The surface to be covered on serine acetyltransferase from Enterococcus casseliflavus poses a mixed chemical problem. It is helical, and it sets aliphatic and aromatic side chains beside lysines and an arginine, whose long nonpolar stems end in positive charges. A binder has to bury the greasy parts while leaving those charges either paired or in water. The binder here is a 63-residue minibinder that faces the site with two helices and the loop between them. All structures and effects on binding described below come from computation, and none has been measured.

Target sequence: MILRNLFGKNLSDKYFLLLRHEEYYFNNNNKILEKVYNLRKSKLGVKIGFDFPKNVISSGVSTPHLGSRIISSNAKIGKNFRVYVDVQIGSKNEKAPVIGDNVYIGPGAKLYGDIYIADNIKIGANSVVNRSFTEVGITIAGVPAKKVKDKTPPHPNTTFI

Starting binder: SEEAKILLQAISEVVTDEDETYLGLSKEEIQQLIELLEKFRASDIFSESEYANIDELIKILRQ

Structure prediction before any mutation:
Amino acid sequence: MILRNLFGKNLSDKYFLLLRHEEYYFNNNNKILEKVYNLRKSKLGVKIGFDFPKNVISSGVSTPHLGSRIISSNAKIGKNFRVYVDVQIGSKNEKAPVIGDNVYIGPGAKLYGDIYIADNIKIGANSVVNRSFTEVGITIAGVPAKKVKDKTPPHPNTTFI
Amino acid sequence: SEEAKILLQAISEVVTDEDETYLGLSKEEIQQLIELLEKFRASDIFSESEYANIDELIKILRQ
């Protein structure tokens, strides 16, 4: 399993490198090279379950293990985002979550709609988050998600792309 | 031009891969890619083998 974990980390690192190239060319108005990198990113994304749109995710994203992460292009997500498998961040009425820095999202969580998630929030596994949580550093969980713990220290992030 | 050589390799991966990834491009995008490759072809920064690669990529994109 150690070798398979290293192989998975290599694929996720390649994916985010392709995403950052796509963003660079988009932001510099190079439409054809943006498209070249988007195609390379999308091909790898189909294989590993990633669907991260350009200009949504800030630096320092961490995706432990490979597997499904589907994120709306209407979302905005801060630095050091840590997202486990089977997480969906979706739009409702063309609006999607705005997520602060150092947010942790446990496996299977679903976030959607015009909501704000404050910095340093931890979201428990299989939670459904359909409203805003503005208190920095709390833990939320459940269906629908509610505050379950007071402020916690920021999680460490081990991936920097 | 190290950046141009890196870009040539990126384009080659999309055009020549076994999945024919370049078919995800529109006709207009394919033409824009040909135009970029023709600028590379007209430059003086590539090796003989890289110029041959550019010619083959253009041939594939035009079919």

Each candidate is made from the baseline, meaning the best design so far, and is judged against it.

The first candidate changes L to M at position 25, in the binder's loop, where the leucine rests against the target's K35 and L39. Predicted binding is enhanced in this mutant, which becomes the baseline. The methionine lies against the same two residues. Its unbranched, flexible chain may simply settle more comfortably across the lysine stem and the leucine.

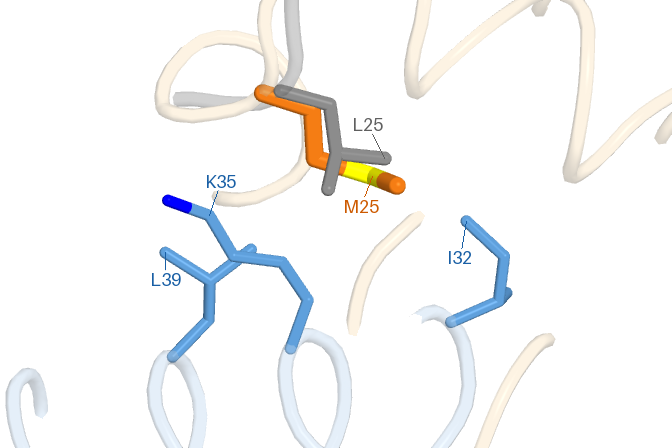
L to M at position 25 beside target I32, K35 and L39, with the old side chain gray, the new one orange and the target's residues blue, as in all the close-ups. The close-ups each come from a single predicted structure, whose polar contacts are dashed; only those that persist from model to model count as bonds in the text.

Next comes I to E at position 11, in the first helix, where the baseline's isoleucine only grazes the target's V36. This variant is predicted to bind far less strongly, and the model cannot place it on the target with confidence. A carboxylate next to a nonpolar patch would give up water without gaining a partner, which may be why so light a contact matters.

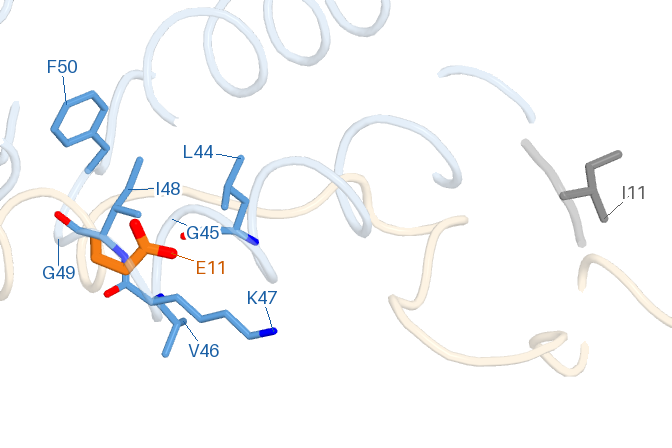
I to E at position 11, overlaid on the earlier design's pose, with target residues L44 through F50.

The loop's D17 forms a salt bridge with the target's K43, and the next substitution is D to L at position 17. The computed call is that binding is sharply down. No dependable bound arrangement emerges. Leucine is close to aspartate in size and branching but has no charge, so the lost ion pair is the natural suspect.

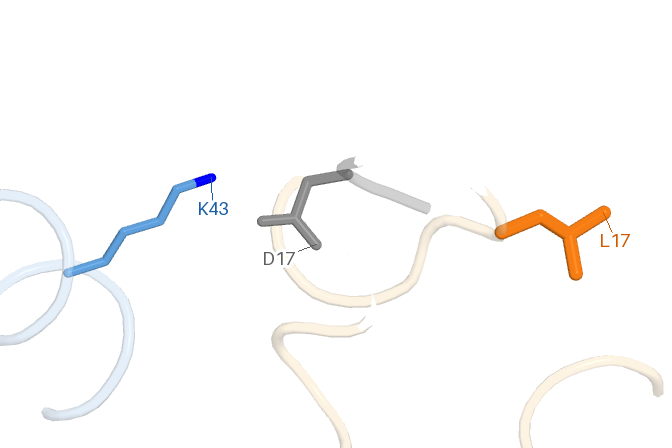
D to L at position 17, overlaid on the earlier design's pose, with target K43.

The binder's D19 pairs with that same lysine, and the following candidate changes D to Y at position 19. This seems to diminish the modelled affinity greatly, leaving the binder's placement uncertain. D17 is still present, so one aspartate may be too little for K43, although the tyrosine's bulk could also upset the loop.

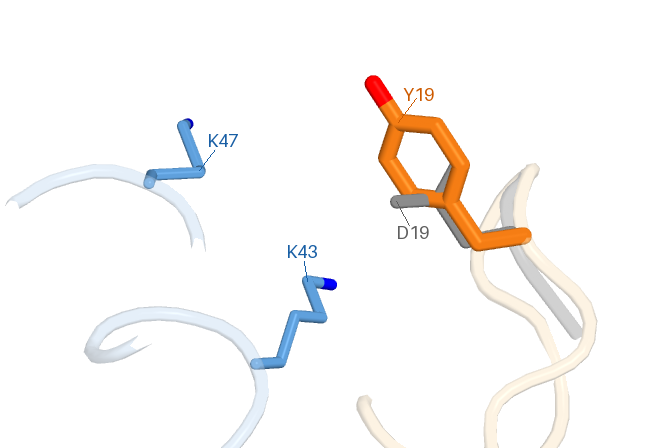
D to Y at position 19, with target K43 and K47.

With D to R at position 17, the charge that meets the target's K43 is reversed. This binder is predicted to underperform the baseline by a wide margin, and its docking is unresolved. Arginine would be expected both to remove an attraction and to repel the lysine.

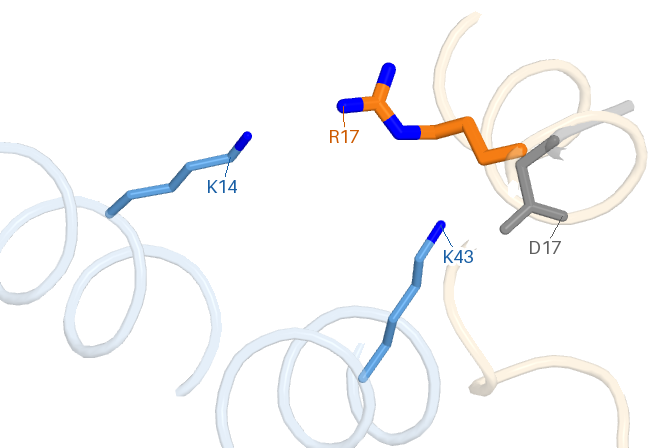
D to R at position 17, overlaid on the earlier design's pose, with target K14 and K43.

Two neighbors in the first helix then change together, E to H at position 13 and V to Y at position 14. The glutamate makes a salt bridge with the target's R40, while the valine sits against V36 and R40. The calculations indicate that the pair strongly disfavors complex formation, and they yield no trustworthy structure for the complex. Losing the acid could be responsible, as could crowding a ring into a valine's space, and this candidate cannot separate the two.

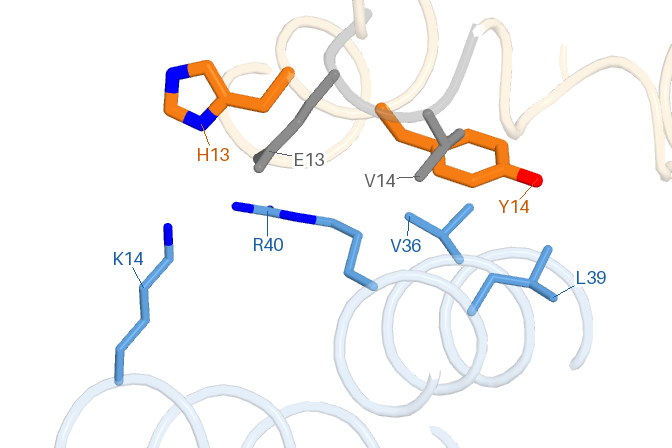
E to H at position 13 and V to Y at position 14, with target K14, V36, L39 and R40.

Another candidate changes D to Y at position 17, again replacing a partner of the target's K43. Predicted binding is greatly diminished in the mutant, which finds no convincing seat on the target. An aromatic ring can interact favorably with a cation, but here it apparently cannot stand in for a carboxylate.

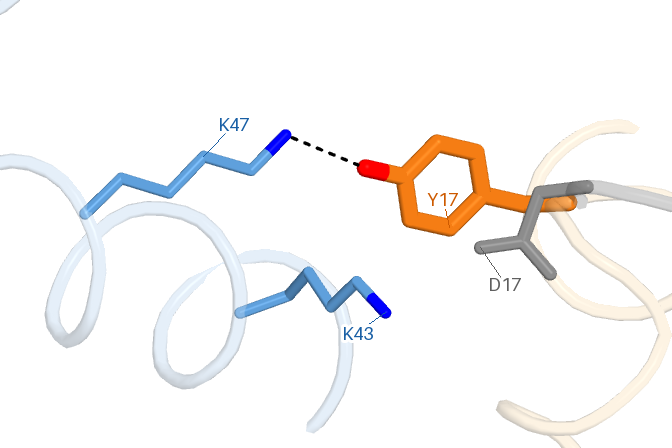
D to Y at position 17, with target K43 and K47.

Near the start of the first helix, the binder's L7 leans on the target's Y25 and L33, and the substitution is L to I at position 7. The variant is predicted to bind more strongly, and it takes over as the baseline, carrying M25 with it. The isoleucine keeps L33 but no longer reaches Y25, so the contacts do not explain the gain. Branching closer to the backbone may give a better fit against the target's leucine.

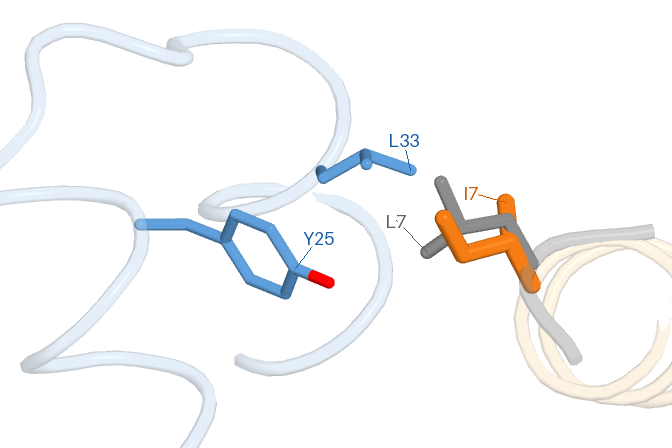
L to I at position 7, with target Y25 and L33.

E to N at position 13 replaces the glutamate that pairs with the target's R40. Here the prediction is that binding falls steeply, with no reliable position found for the binder. Asparagine can form hydrogen bonds, but it is shorter and neutral, which suggests that polarity alone is not enough opposite this arginine.

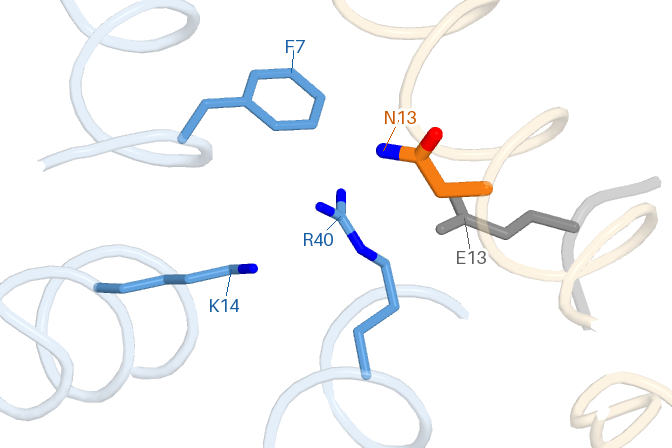
E to N at position 13, with target F7, K14 and R40.

One helical turn earlier, the binder's small A10 nestles against the target's Y37 and R40. The candidate changes A to Q at position 10. This seems to diminish the modelled affinity, and the alanine stays. The glutamine keeps both contacts and adds a hydrogen bond to R40, and the binder's E13 now also lies against that arginine, but its V14 loses touch with the target's V36. The longer side chain may nudge the helix, costing more in nonpolar packing than the hydrogen bond returns.

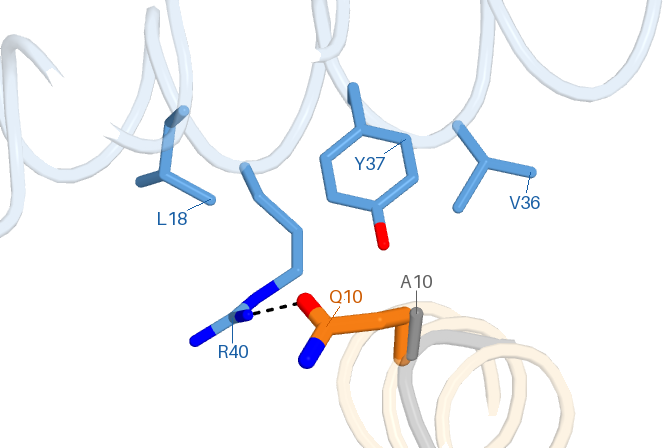
A to Q at position 10, with target L18, V36, Y37 and R40.

The next candidate combines M to I at position 25 with E to R at position 29, in the second helix. In the current baseline the methionine spans the target's I32, K35 and L39, and the glutamate both lies along K35 and forms a salt bridge with it. The binder with these substitutions is expected to fall far short of the baseline, and no credible complex is obtained. Facing a lysine with an arginine is a plausible cause, but the stiffer isoleucine may contribute, and neither is tested alone.

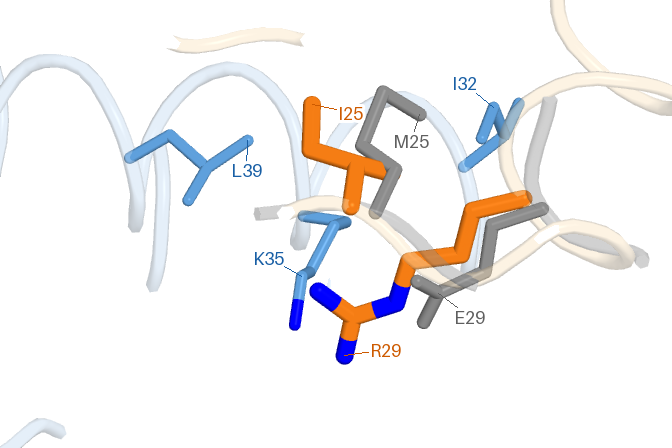
M to I at position 25 and E to R at position 29, overlaid on the earlier design's pose, with target I32, K35 and L39.

G to S at position 24 alters a loop residue that only brushes the target's K35 and L39. The calculations indicate that it favors complex formation, so the serine joins I7 and M25 in the baseline. It makes just a faint contact with L39, and the binder's M25 slips away from the target's I32. Nothing in these contacts accounts for the improvement, though replacing a glycine may restrain the loop in a useful shape.

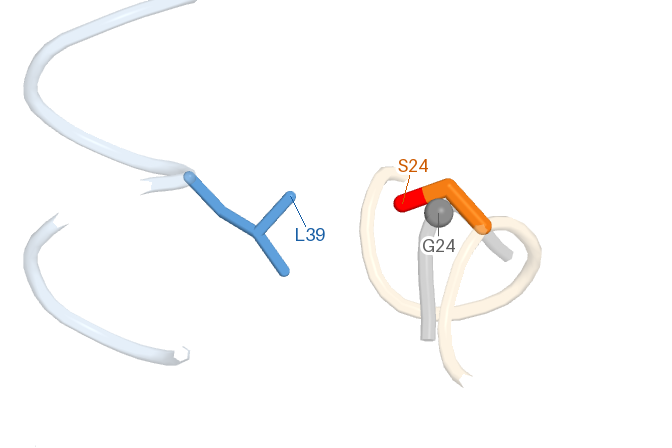
G to S at position 24, with target L39.

D to A at position 17 trims the side chain that pairs with the target's K43 to a methyl group. In this mutant, computed binding is much diminished. The binder adopts a different pose, in which the alanine has no lasting contact with the target. Since a small residue fares badly here, just as leucine, arginine and tyrosine do, the shared problem is probably the missing carboxylate rather than added bulk.

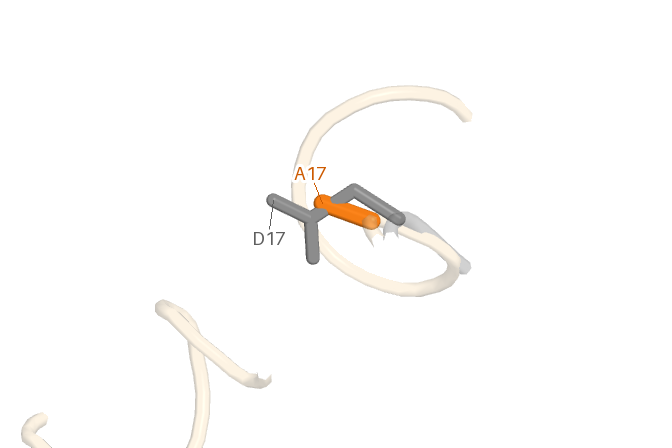
D to A at position 17, with the old binder overlaid on the new pose and no target residue near enough to draw.

E to Y at position 13 offers the target's R40 a ring in place of its salt-bridge partner. The variant is expected to bind much less strongly. The tyrosine does lie against the arginine, but that packing appears to be a poor substitute for a negative charge nearby.

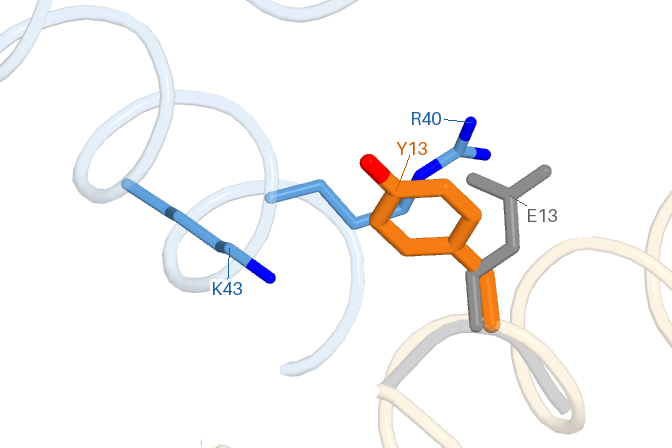
E to Y at position 13, with target R40 and K43.

Another pair follows in the first helix, I to F at position 7 and V to P at position 14. The isoleucine touches the target's L33, and the valine now contacts V36, L39 and R40. The computed call is that binding is far down, and the binder's location becomes doubtful. Proline lacks the backbone hydrogen that a helix uses, while phenylalanine may be too large for its place, so either could be at fault.

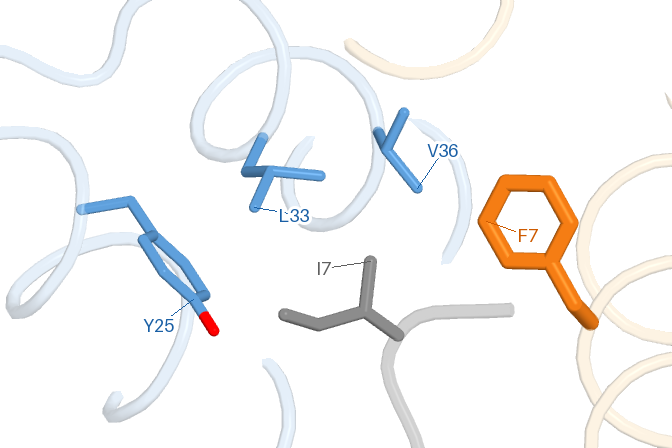
I to F at position 7, overlaid on the earlier design's pose, with target Y25, L33 and V36.

E to D at position 13 shortens the acid that pairs with the target's R40 by one carbon. This seems to leave predicted affinity about intact, and the baseline keeps its glutamate. The aspartate forms the salt bridge and also rests against the arginine. Set beside asparagine, which is nearly the same shape, it suggests that charge matters more than length here.

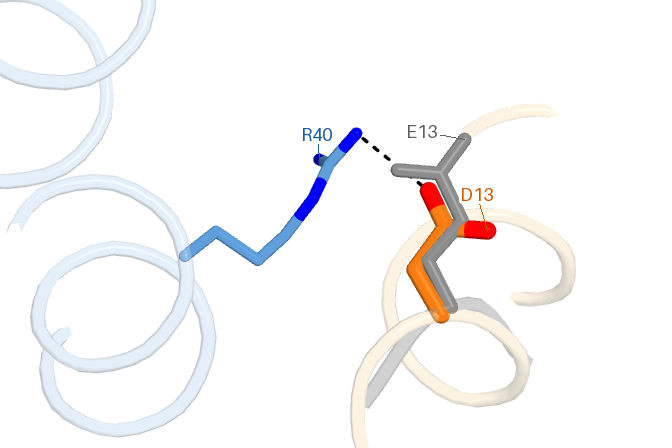
E to D at position 13, with target R40.

A to N at position 10 is then combined with S to M at position 24. The alanine sits against the target's Y37 and R40, and the serine only skims L39. The binder with both substitutions is predicted to outbind the baseline, and both are kept. The asparagine packs against Y37 and R40 and hydrogen bonds to each, while the methionine settles onto L39. Elsewhere, the binder's I11 gains a firm contact with the target's V36, and E13 trades its salt bridge with R40 for packing against it. The shorter amide may fit where glutamine does not, and the methionine may bury more of L39, but the credit cannot be divided between them.

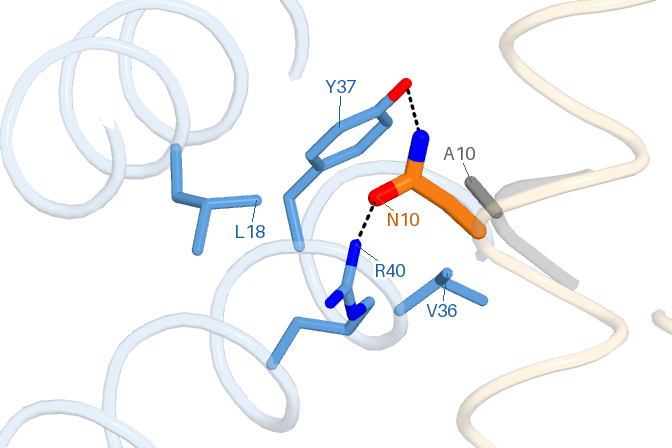
A to N at position 10, with target L18, V36, Y37 and R40.

This last candidate is the best design overall. It differs from the start by I7, N10, M24 and M25, its predicted binding is far better, and its interface is modelled with confidence.

Final binder: SEEAKIILQNISEVVTDEDETYLMMSKEEIQQLIELLEKFRASDIFSESEYANIDELIKILRQ

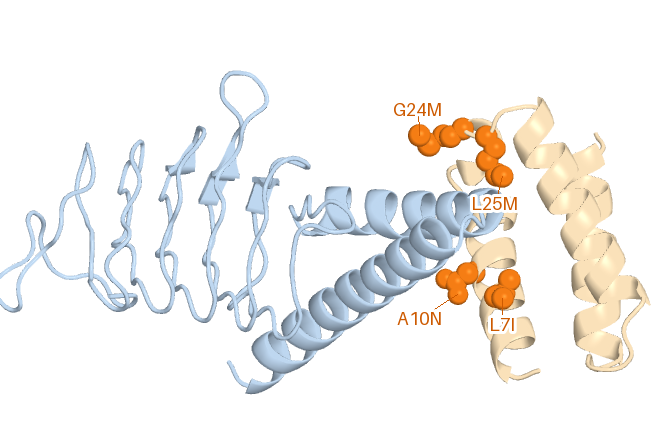
The whole final complex, with the target pale blue, the binder pale orange and the side chains that differ from the start as orange spheres.

For this target, the predictions favor acids facing the basic residues and well-fitted aliphatic side chains over the hydrophobic ones. The clearest preference is for aspartate at binder position 17, with another at 19, both paired with the target's K43. Position 13 accepts glutamate or aspartate near the target's R40. The final design lacks that direct salt bridge, so the acid may help simply by being close. The binder's E29 pairs with the target's K35 and is worth keeping, although it is only ever changed alongside another residue.

On the nonpolar side, the models favor the binder's I7 against the target's L33, I11 against V36, V14 against L39 and R40, and M25 against L39, where T21 and M24 also gather. In the second helix, the untested Q32 and L33 cover the target's I32, and L36 meets the target's L33. At binder position 10, asparagine suits the target's Y37 and R40, with the caveat that it is seen only together with M24.

The predictions argue against removing or reversing the acids, against putting a charge at position 11, and against glutamine at position 10, despite its added hydrogen bond. Every candidate that introduces an aromatic ring, and the one with proline in the first helix, fares badly in the calculations, though each also removes an acid or carries a second substitution.